# A nanobody against a Nocardiopsis DUF6578 protein

The target is a DUF6578 domain-containing protein from Nocardiopsis, possibly a single domain of it: MRTGTAKGTAVVWVESLRLQCCGDPFSVGAQVEWYLLPAEPGDRAWLGEILDRRTLAGITHRQEHHAGSQEPEAVAGTVRRIRVVRCRYAEVRGSAQRALRPVPESTELAEASHVHGWESSAEGAQVVGYLVDLETAD

The starting binder is a nanobody (VHH): EVQLVESGGGVVQPGGSLRLSCAASGFTLSKYEMAWYRQAAGIERELIASISDDGSTRYVDSVKGRFTISRDNSENTMYLQMNSLRAEDTGLYYCARTDVGYPPIIYWGQGTLVTVSS

Backbone model:
Amino acid sequence: MRTGTAKGTAVVWVESLRLQCCGDPFSVGAQVEWYLLPAEPGDRAWLGEILDRRTLAGITHRQEHHAGSQEPEAVAGTVRRIRVVRCRYAEVRGSAQRALRPVPESTELAEASHVHGWESSAEGAQVVGYLVDLETAD
Amino acid sequence: EVQLVESGGGVVQPGGSLRLSCAASGFTLSKYEMAWYRQAAGIERELIASISDDGSTRYVDSVKGRFTISRDNSENTMYLQMNSLRAEDTGLYYCARTDVGYPPIIYWGQGTLVTVSS
Repeated sequence: MRTGTAKGTAVVWVESLRLQCCGDPFSVGAQVEWYLLPAEPGDRAWLGEILDRRTLAGITHRQEHHAGSQEPEAVAGTVRRIRVVRCRYAEVRGSAQRALRPVPESTELAEASHVHGWESSAEGAQVVGYLVDLETAD
Repeated sequence: EVQLVESGGGVVQPGGSLRLSCAASGFTLSKYEMAWYRQAAGIERELIASISDDGSTRYVDSVKGRFTISRDNSENTMYLQMNSLRAEDTGLYYCARTDVGYPPIIYWGQGTLVTVSS
């Protein structure tokens, strides 16, 4: 494979529910081909509730698993680092429906070498998503 | 309003079988990712099975070959067939609609209790 362009880097937000339903497991060191979209202000607003400012500032993209009507081209890259993001879930107070949302103050990050989307909870905190450092090629 | 009502739990001996049902209202079940979770001993719920809008199914390793998730779109109902039950399968079983997003949202039923004991 020809490498005629400069390497890039991306820090990609990967939703756990999307990996659970529809994604393939991946490991540090693996080659992936993902649809990536720039992280939008709305994405950053919620992510900023659960991540500290330094971590949030590093995020460049979100993974899109099912490309919609506006499809980016797939981006090839090597997984350099995986951080698992866990939060406790709690019921939305006052809702007639039983809906659970992540609790911002409960966020925990942990390094991982392999993920599949079905990781067990840790001390009551469930995986919400992953931060994936991706070394991109031409 | 999303509502999910589980039923079919009960007391069963090891090696036995149960079929759980999840009646959905307020939405078309087949258009969403649906799942079964279980919660034992008052600890955090674990995902055990899912069925995607395209009908694809996935299972946690501990239940593969023993449990089958399915749906009947005409009845707007999801099922979990549980065979070869073991003591460690005891717990509250919840059906769920899992919405990806920012934030992600999990809609939950009230749960149905499964007790596997001799």

On the target, the site includes a helix and loop running from L17 to G23, with W118 nearby, and a mixed aromatic and charged patch formed by W13, E15, D43, W46, L47 and R62. The binder's CDR2 meets the helix and loop, while CDR3 covers the patch and then, with the framework that follows, pairs with the backbone of target R98 and L100.

All structures and binding outcomes here are computed predictions, not measurements. Numbering is sequential along each chain and follows no antibody scheme. Each trial makes one mutation in the incumbent, the best binder so far.

## CDR3 and CDR2 along the target helix

Trial 1 changes V to N at position 100 in CDR3, where the valine rests against target L17 and R18. The variant ranks worse than the start. Asparagine keeps L17 but loses R18, and neighbouring contacts go too, including the backbone hydrogen bond from binder G101 to target E15. A polar amide is probably a poor partner for the leucine.

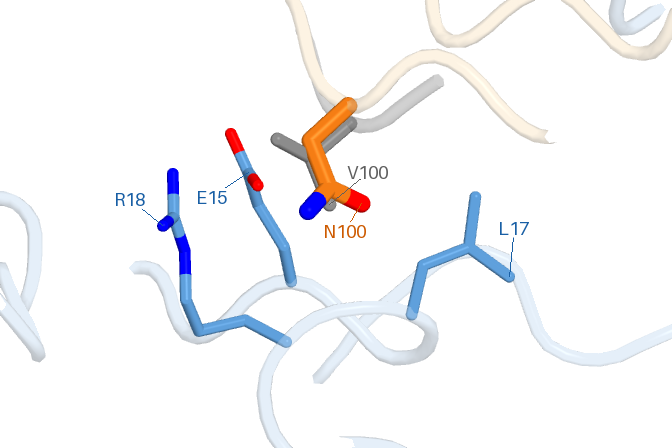
V to N at position 100, with the old side chain in gray, the new one in orange and target E15, L17 and R18 in blue. These views use one predicted model apiece and draw its polar contacts as dashes; the text follows the consensus of the predictions, so the two can differ.

Trial 2 changes R to K at position 58 in CDR2. The arginine hydrogen-bonds to the backbone of target L19, Q20 and G23 and lies against C21, C22 and W118. The mutation is predicted to strengthen binding, and this variant becomes the incumbent. Lysine retains the bonds to Q20 and G23 and the packing with C21 and W118. Its amine suits backbone carbonyls, but so does arginine's guanidinium, and the contacts do not explain the gain.

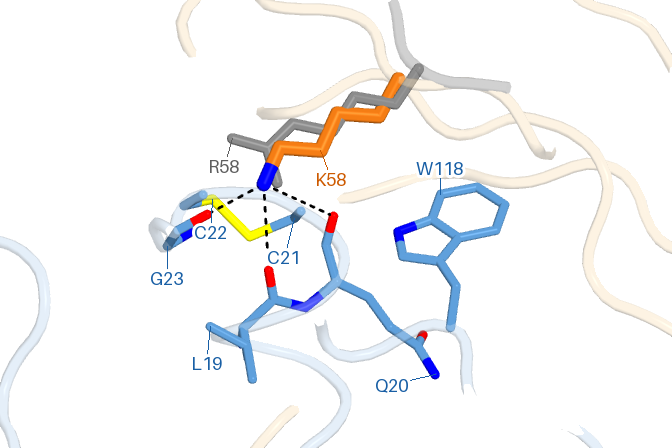
R to K at position 58, with target L19 through G23 and W118.

## The CDR3 tip and the strand beyond it

Trial 3 changes P to Y at position 103, where the proline sits against target W46. Predicted binding is greatly reduced, and the variant cannot be placed on the target with confidence. Proline may both fix the bend of the loop and offer a compact ring to the tryptophan.

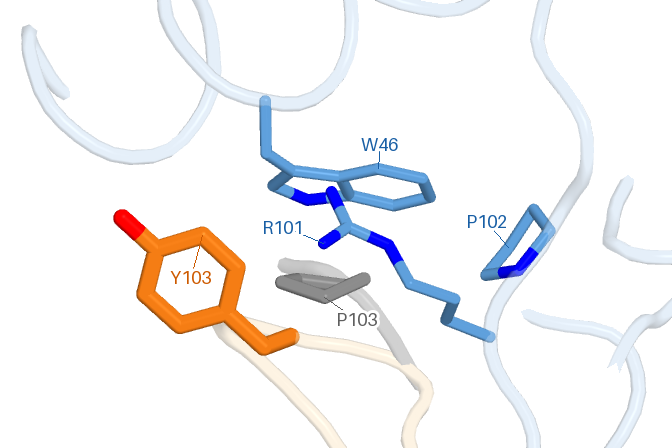
P to Y at position 103, with target W46, R101 and P102.

Trial 4 puts a smaller, polar residue at the same contact with target W46: P to N at position 103. It ranks far worse, again without a reliable binding mode. Bulk alone is therefore unlikely to account for the tyrosine result.

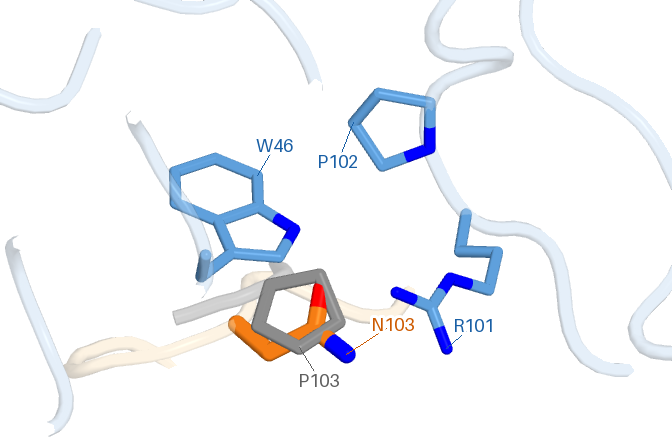
P to N at position 103, with target W46, R101 and P102.

Trial 5 changes Y to L at position 102. The tyrosine spans target W13, E15, D43, W46, L47 and R62. The variant is expected to be a much weaker binder. Leucine reaches only W13, D43 and W46, and likely suffers from covering less of the patch while offering nothing to its polar groups.

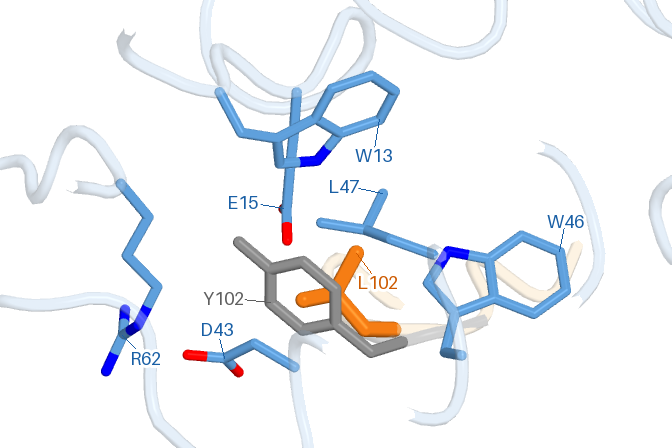
Y to L at position 102, with target W13, E15, D43, W46, L47 and R62.

Trial 6 changes I to Y at position 106. The isoleucine nestles against target Y89 and L100, and its backbone hydrogen-bonds to that of L100. The mutation is predicted to be strongly deleterious, and no dependable complex emerges. A large ring may not fit where the two backbones pair.

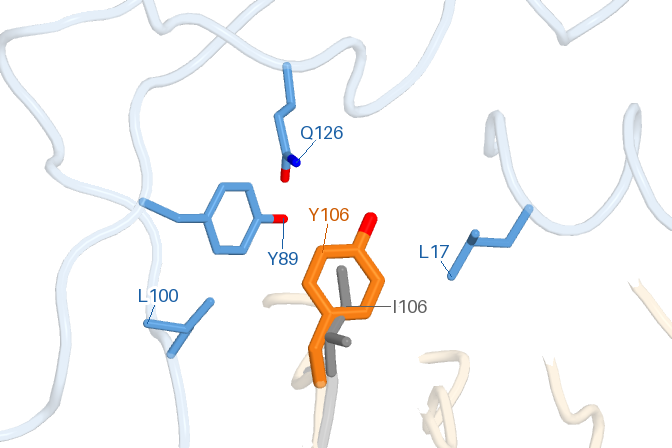
I to Y at position 106, with target L17, Y89, L100 and Q126.

Trial 7 changes Y to N at position 102, replacing the ring that covers the target's aromatic and charged patch. Predicted binding is essentially unchanged, and the incumbent keeps its tyrosine. Asparagine hydrogen-bonds to target W13, E15 and D43 and touches W46, while binder G101 loses its bond to E15. These polar contacts seem to compensate for the lost packing, which leucine's side chain cannot do.

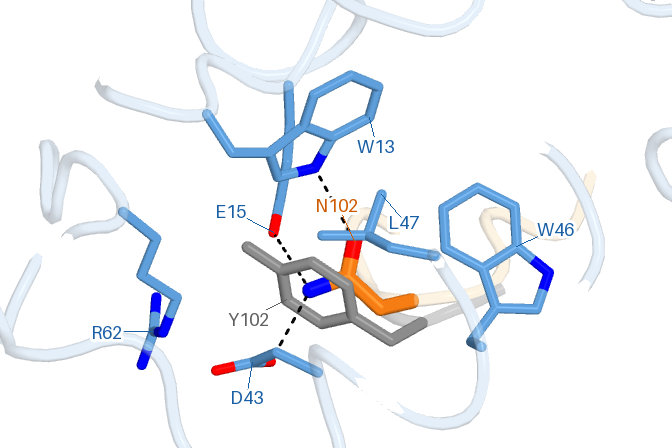
Y to N at position 102, with target W13, E15, D43, W46, L47 and R62.

Trial 8 changes G to Y at position 101, whose backbone hydrogen-bonds to target E15. The variant ranks far worse, and its position on the target is uncertain. The loop may need a conformation that favors glycine, or may simply lack room for a ring.

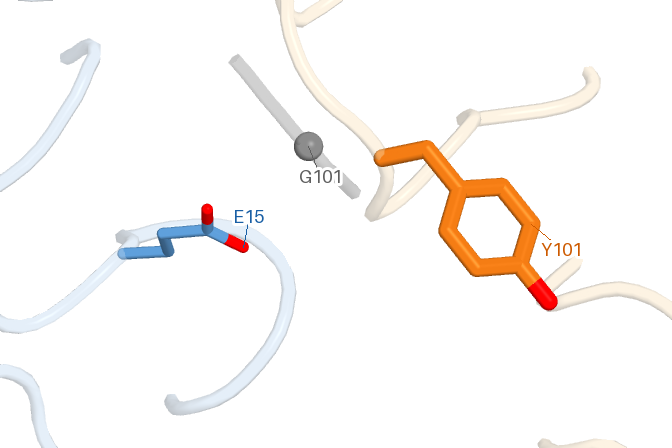
G to Y at position 101, with target E15.

Trial 9 changes V to A at position 100, trimming the side chain that meets target L17 and R18. Predicted binding is improved, and A100 joins K58 in the incumbent. Alanine touches R18, and farther along, binder W108 gains a contact with target E91. Taken with the asparagine result, this suggests that a small nonpolar residue lets the loop settle more comfortably.

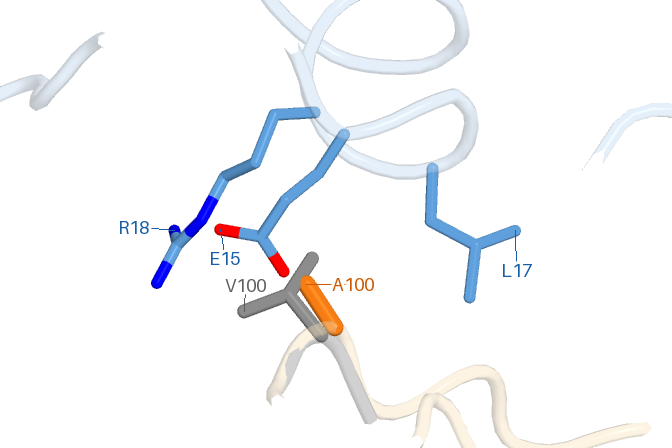
V to A at position 100, with target E15, L17 and R18.

## Around target W118 and W46

Trial 10 changes K to R at position 58, restoring the original residue in the presence of binder A100. The lysine bonds to the backbone of target Q20 and G23 and contacts C21 and W118. The mutation is predicted to be neutral, so lysine stays. Arginine adds bonds to the backbone of target L19 and C21 and touches C22, yet the richer network brings no evident benefit. Lysine's earlier advantage may depend on the surrounding sequence.

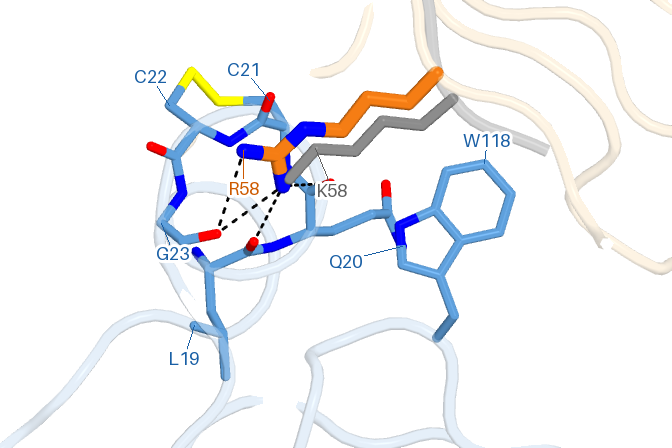
K to R at position 58, with target L19 through G23 and W118.

Trial 11 changes P to T at position 103, exchanging the ring beside target W46 for a small branched side chain. This is predicted to weaken binding greatly, and it yields no trustworthy arrangement of the two proteins. Threonine is close to proline in size, which points to the ring and its backbone constraint as the likely requirement.

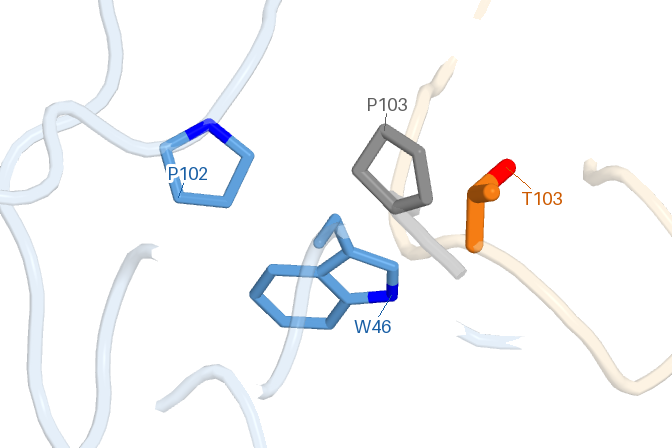
P to T at position 103, with target W46 and P102.

Trial 12 changes S to P at position 50 in CDR2, where the serine touches target W118. The variant ranks far worse. Proline still meets W118, but binder K58 loses its contact there, and binder A100 and G101 lose target R18 and E15, respectively. Proline has no backbone NH and may distort the strand that supports this face of the nanobody.

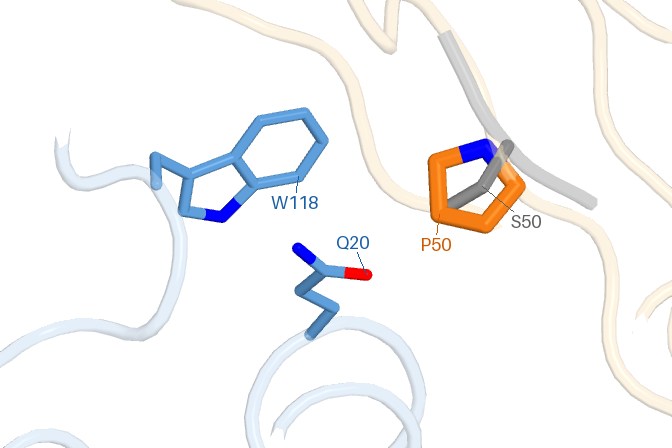
S to P at position 50, with target Q20 and W118.

## CDR3 against target Y89, L17 and W46

Trial 13 changes I to M at position 106, where isoleucine lies against target Y89 and L100. The variant is expected to be a much weaker binder. Methionine preserves the backbone bond and the Y89 contact but no longer packs against L100, and binder W108 loses its hydrogen bond to target E91 and its packing with E91 and R98. A flexible, unbranched chain probably braces this segment less well.

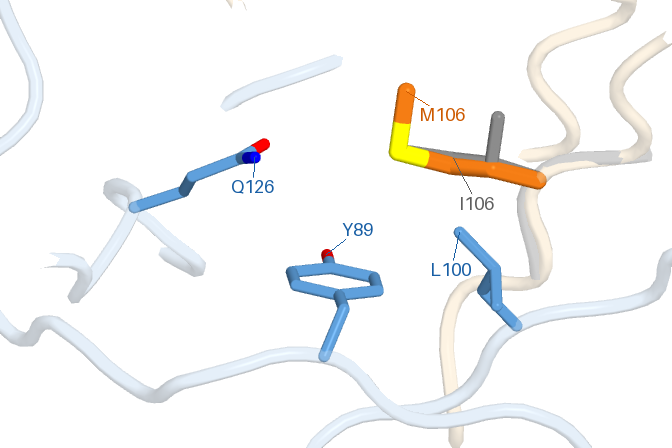
I to M at position 106, with target Y89, L100 and Q126.

Trial 14 changes T to L at position 98, at the base of CDR3, where threonine contacts target L17. The mutation is predicted to be beneficial and is carried forward with K58 and A100. Leucine also meets L17, plausibly as a better hydrophobic match. Elsewhere, binder E33 and S50 gain hydrogen bonds to target Q20, and binder R45 to target Q126, while S50 loses its packing with target W118 and binder W108 with target E91. Some of the benefit may thus come from a wider adjustment of the interface.

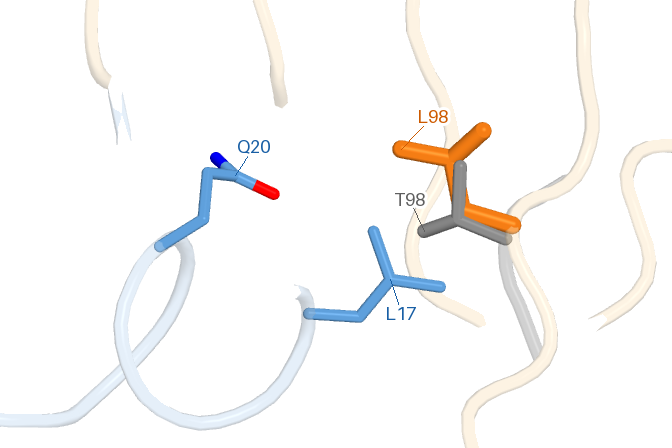
T to L at position 98, with target L17 and Q20.

Trial 15 changes P to K at position 104, where the proline rests on target W46 and P102. Predicted binding is sharply reduced, and the modelled complex is too uncertain to read contacts from. Lysine presumably loosens the loop while bringing a charge to a nonpolar surface.

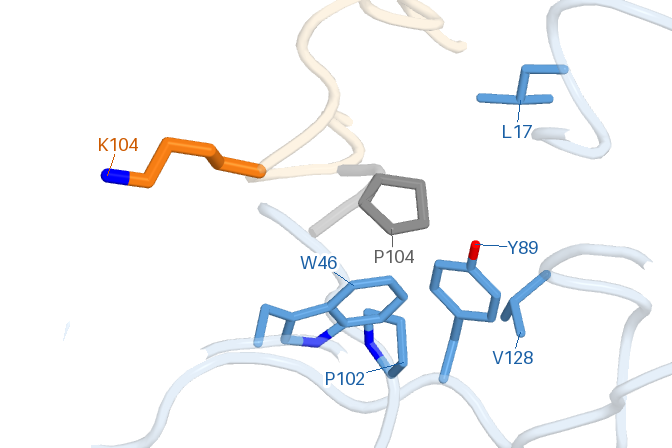
P to K at position 104, with the variant laid onto the earlier design's pose beside target L17, W46, Y89, P102 and V128.

Trial 16 changes P to F at position 103, offering target W46 an aromatic neighbour in place of proline. The variant ranks far worse and finds no convincing placement. Hydrophobicity apparently cannot substitute for proline's geometry.

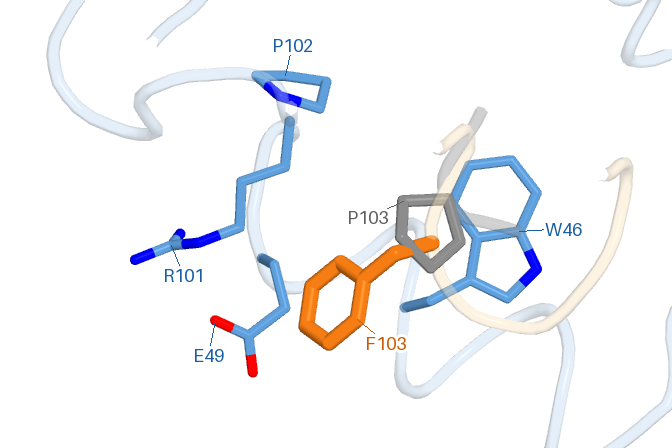
P to F at position 103, with target W46, E49, R101 and P102.

Trial 17 changes I to F at position 106, at the contact with target Y89 and L100. The mutation is predicted to be strongly deleterious. Phenylalanine keeps Y89 and the backbone bond, but trades packing with L100 for target L17. Hydrogen bonds from binder R45, S50 and K58 to target Q126, Q20 and C21, respectively, disappear, suggesting that the ring shifts how the nanobody sits.

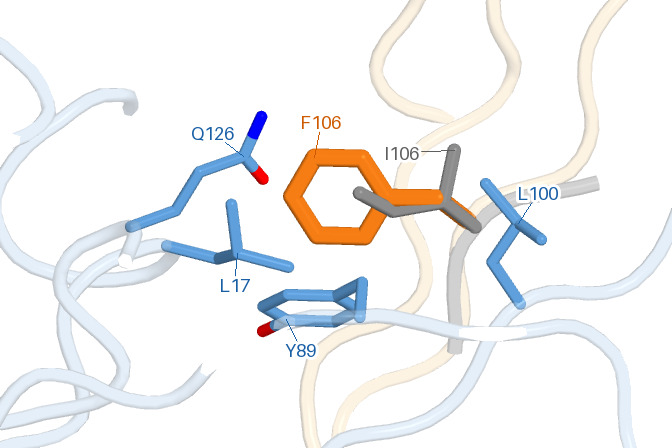
I to F at position 106, with target L17, Y89, L100 and Q126.

Trial 18 changes I to L at position 106, moving the branch point of the side chain that meets target Y89 and L100. It ranks worse, though the drop is less severe than for the other replacements here. Leucine holds both the packing and the backbone bond with L100 but loses Y89, and binder R45 and S50 lose their hydrogen bonds to the target. Isoleucine's shape seems to be what allows it to reach Y89 and L100 together.

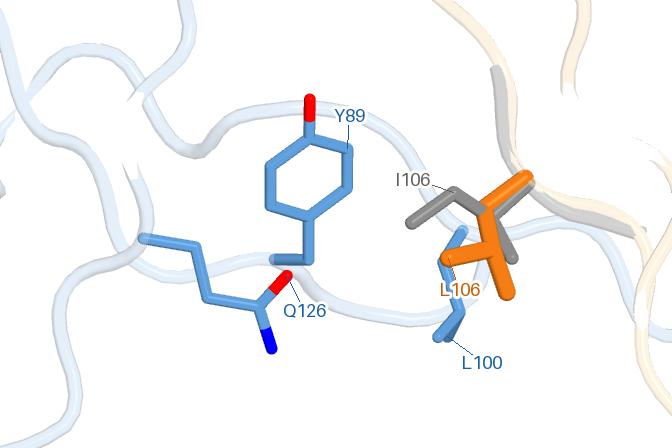
I to L at position 106, with target Y89, L100 and Q126.

## The whole interface

The best design combines R to K at position 58, T to L at position 98 and V to A at position 100. It ranks far better than the start, and its interface is predicted with confidence.

Its sequence is: EVQLVESGGGVVQPGGSLRLSCAASGFTLSKYEMAWYRQAAGIERELIASISDDGSTKYVDSVKGRFTISRDNSENTMYLQMNSLRAEDTGLYYCARLDAGYPPIIYWGQGTLVTVSS

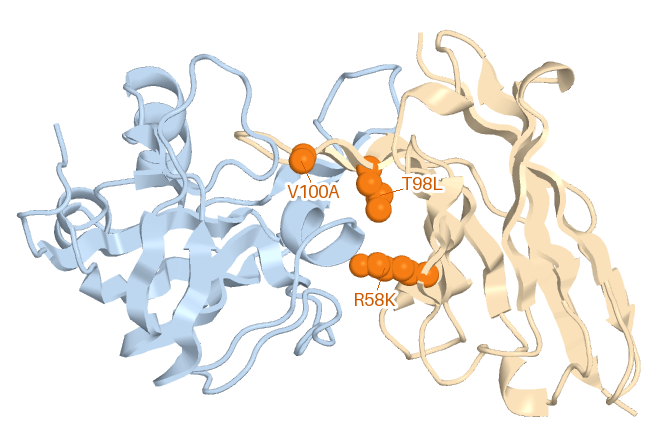
The final complex, with the target in pale blue, the binder in pale orange and the side chains that differ from the start as orange spheres.

The predictions favor a binder whose CDR3 keeps a precise shape: glycine at 101 beside target E15, prolines at 103 and 104 against target W46, and isoleucine at 106 bridging target Y89 and L100. Binder position 102 does best with a residue suited to a partly polar patch, either tyrosine with its broad packing or asparagine with its hydrogen bonds. Beside target L17 and R18, the preference is nonpolar, with leucine at binder position 98 and a small alanine at 100. At binder position 58, a basic side chain bonds to the target backbone around Q20, and lysine does at least as well as arginine.

The changes predicted to weaken binding, and so best avoided, are proline at 50, asparagine at 100, a bulky ring at 101, leucine at 102, loss of either CDR3 proline, and aromatic, unbranched or differently branched replacements at 106.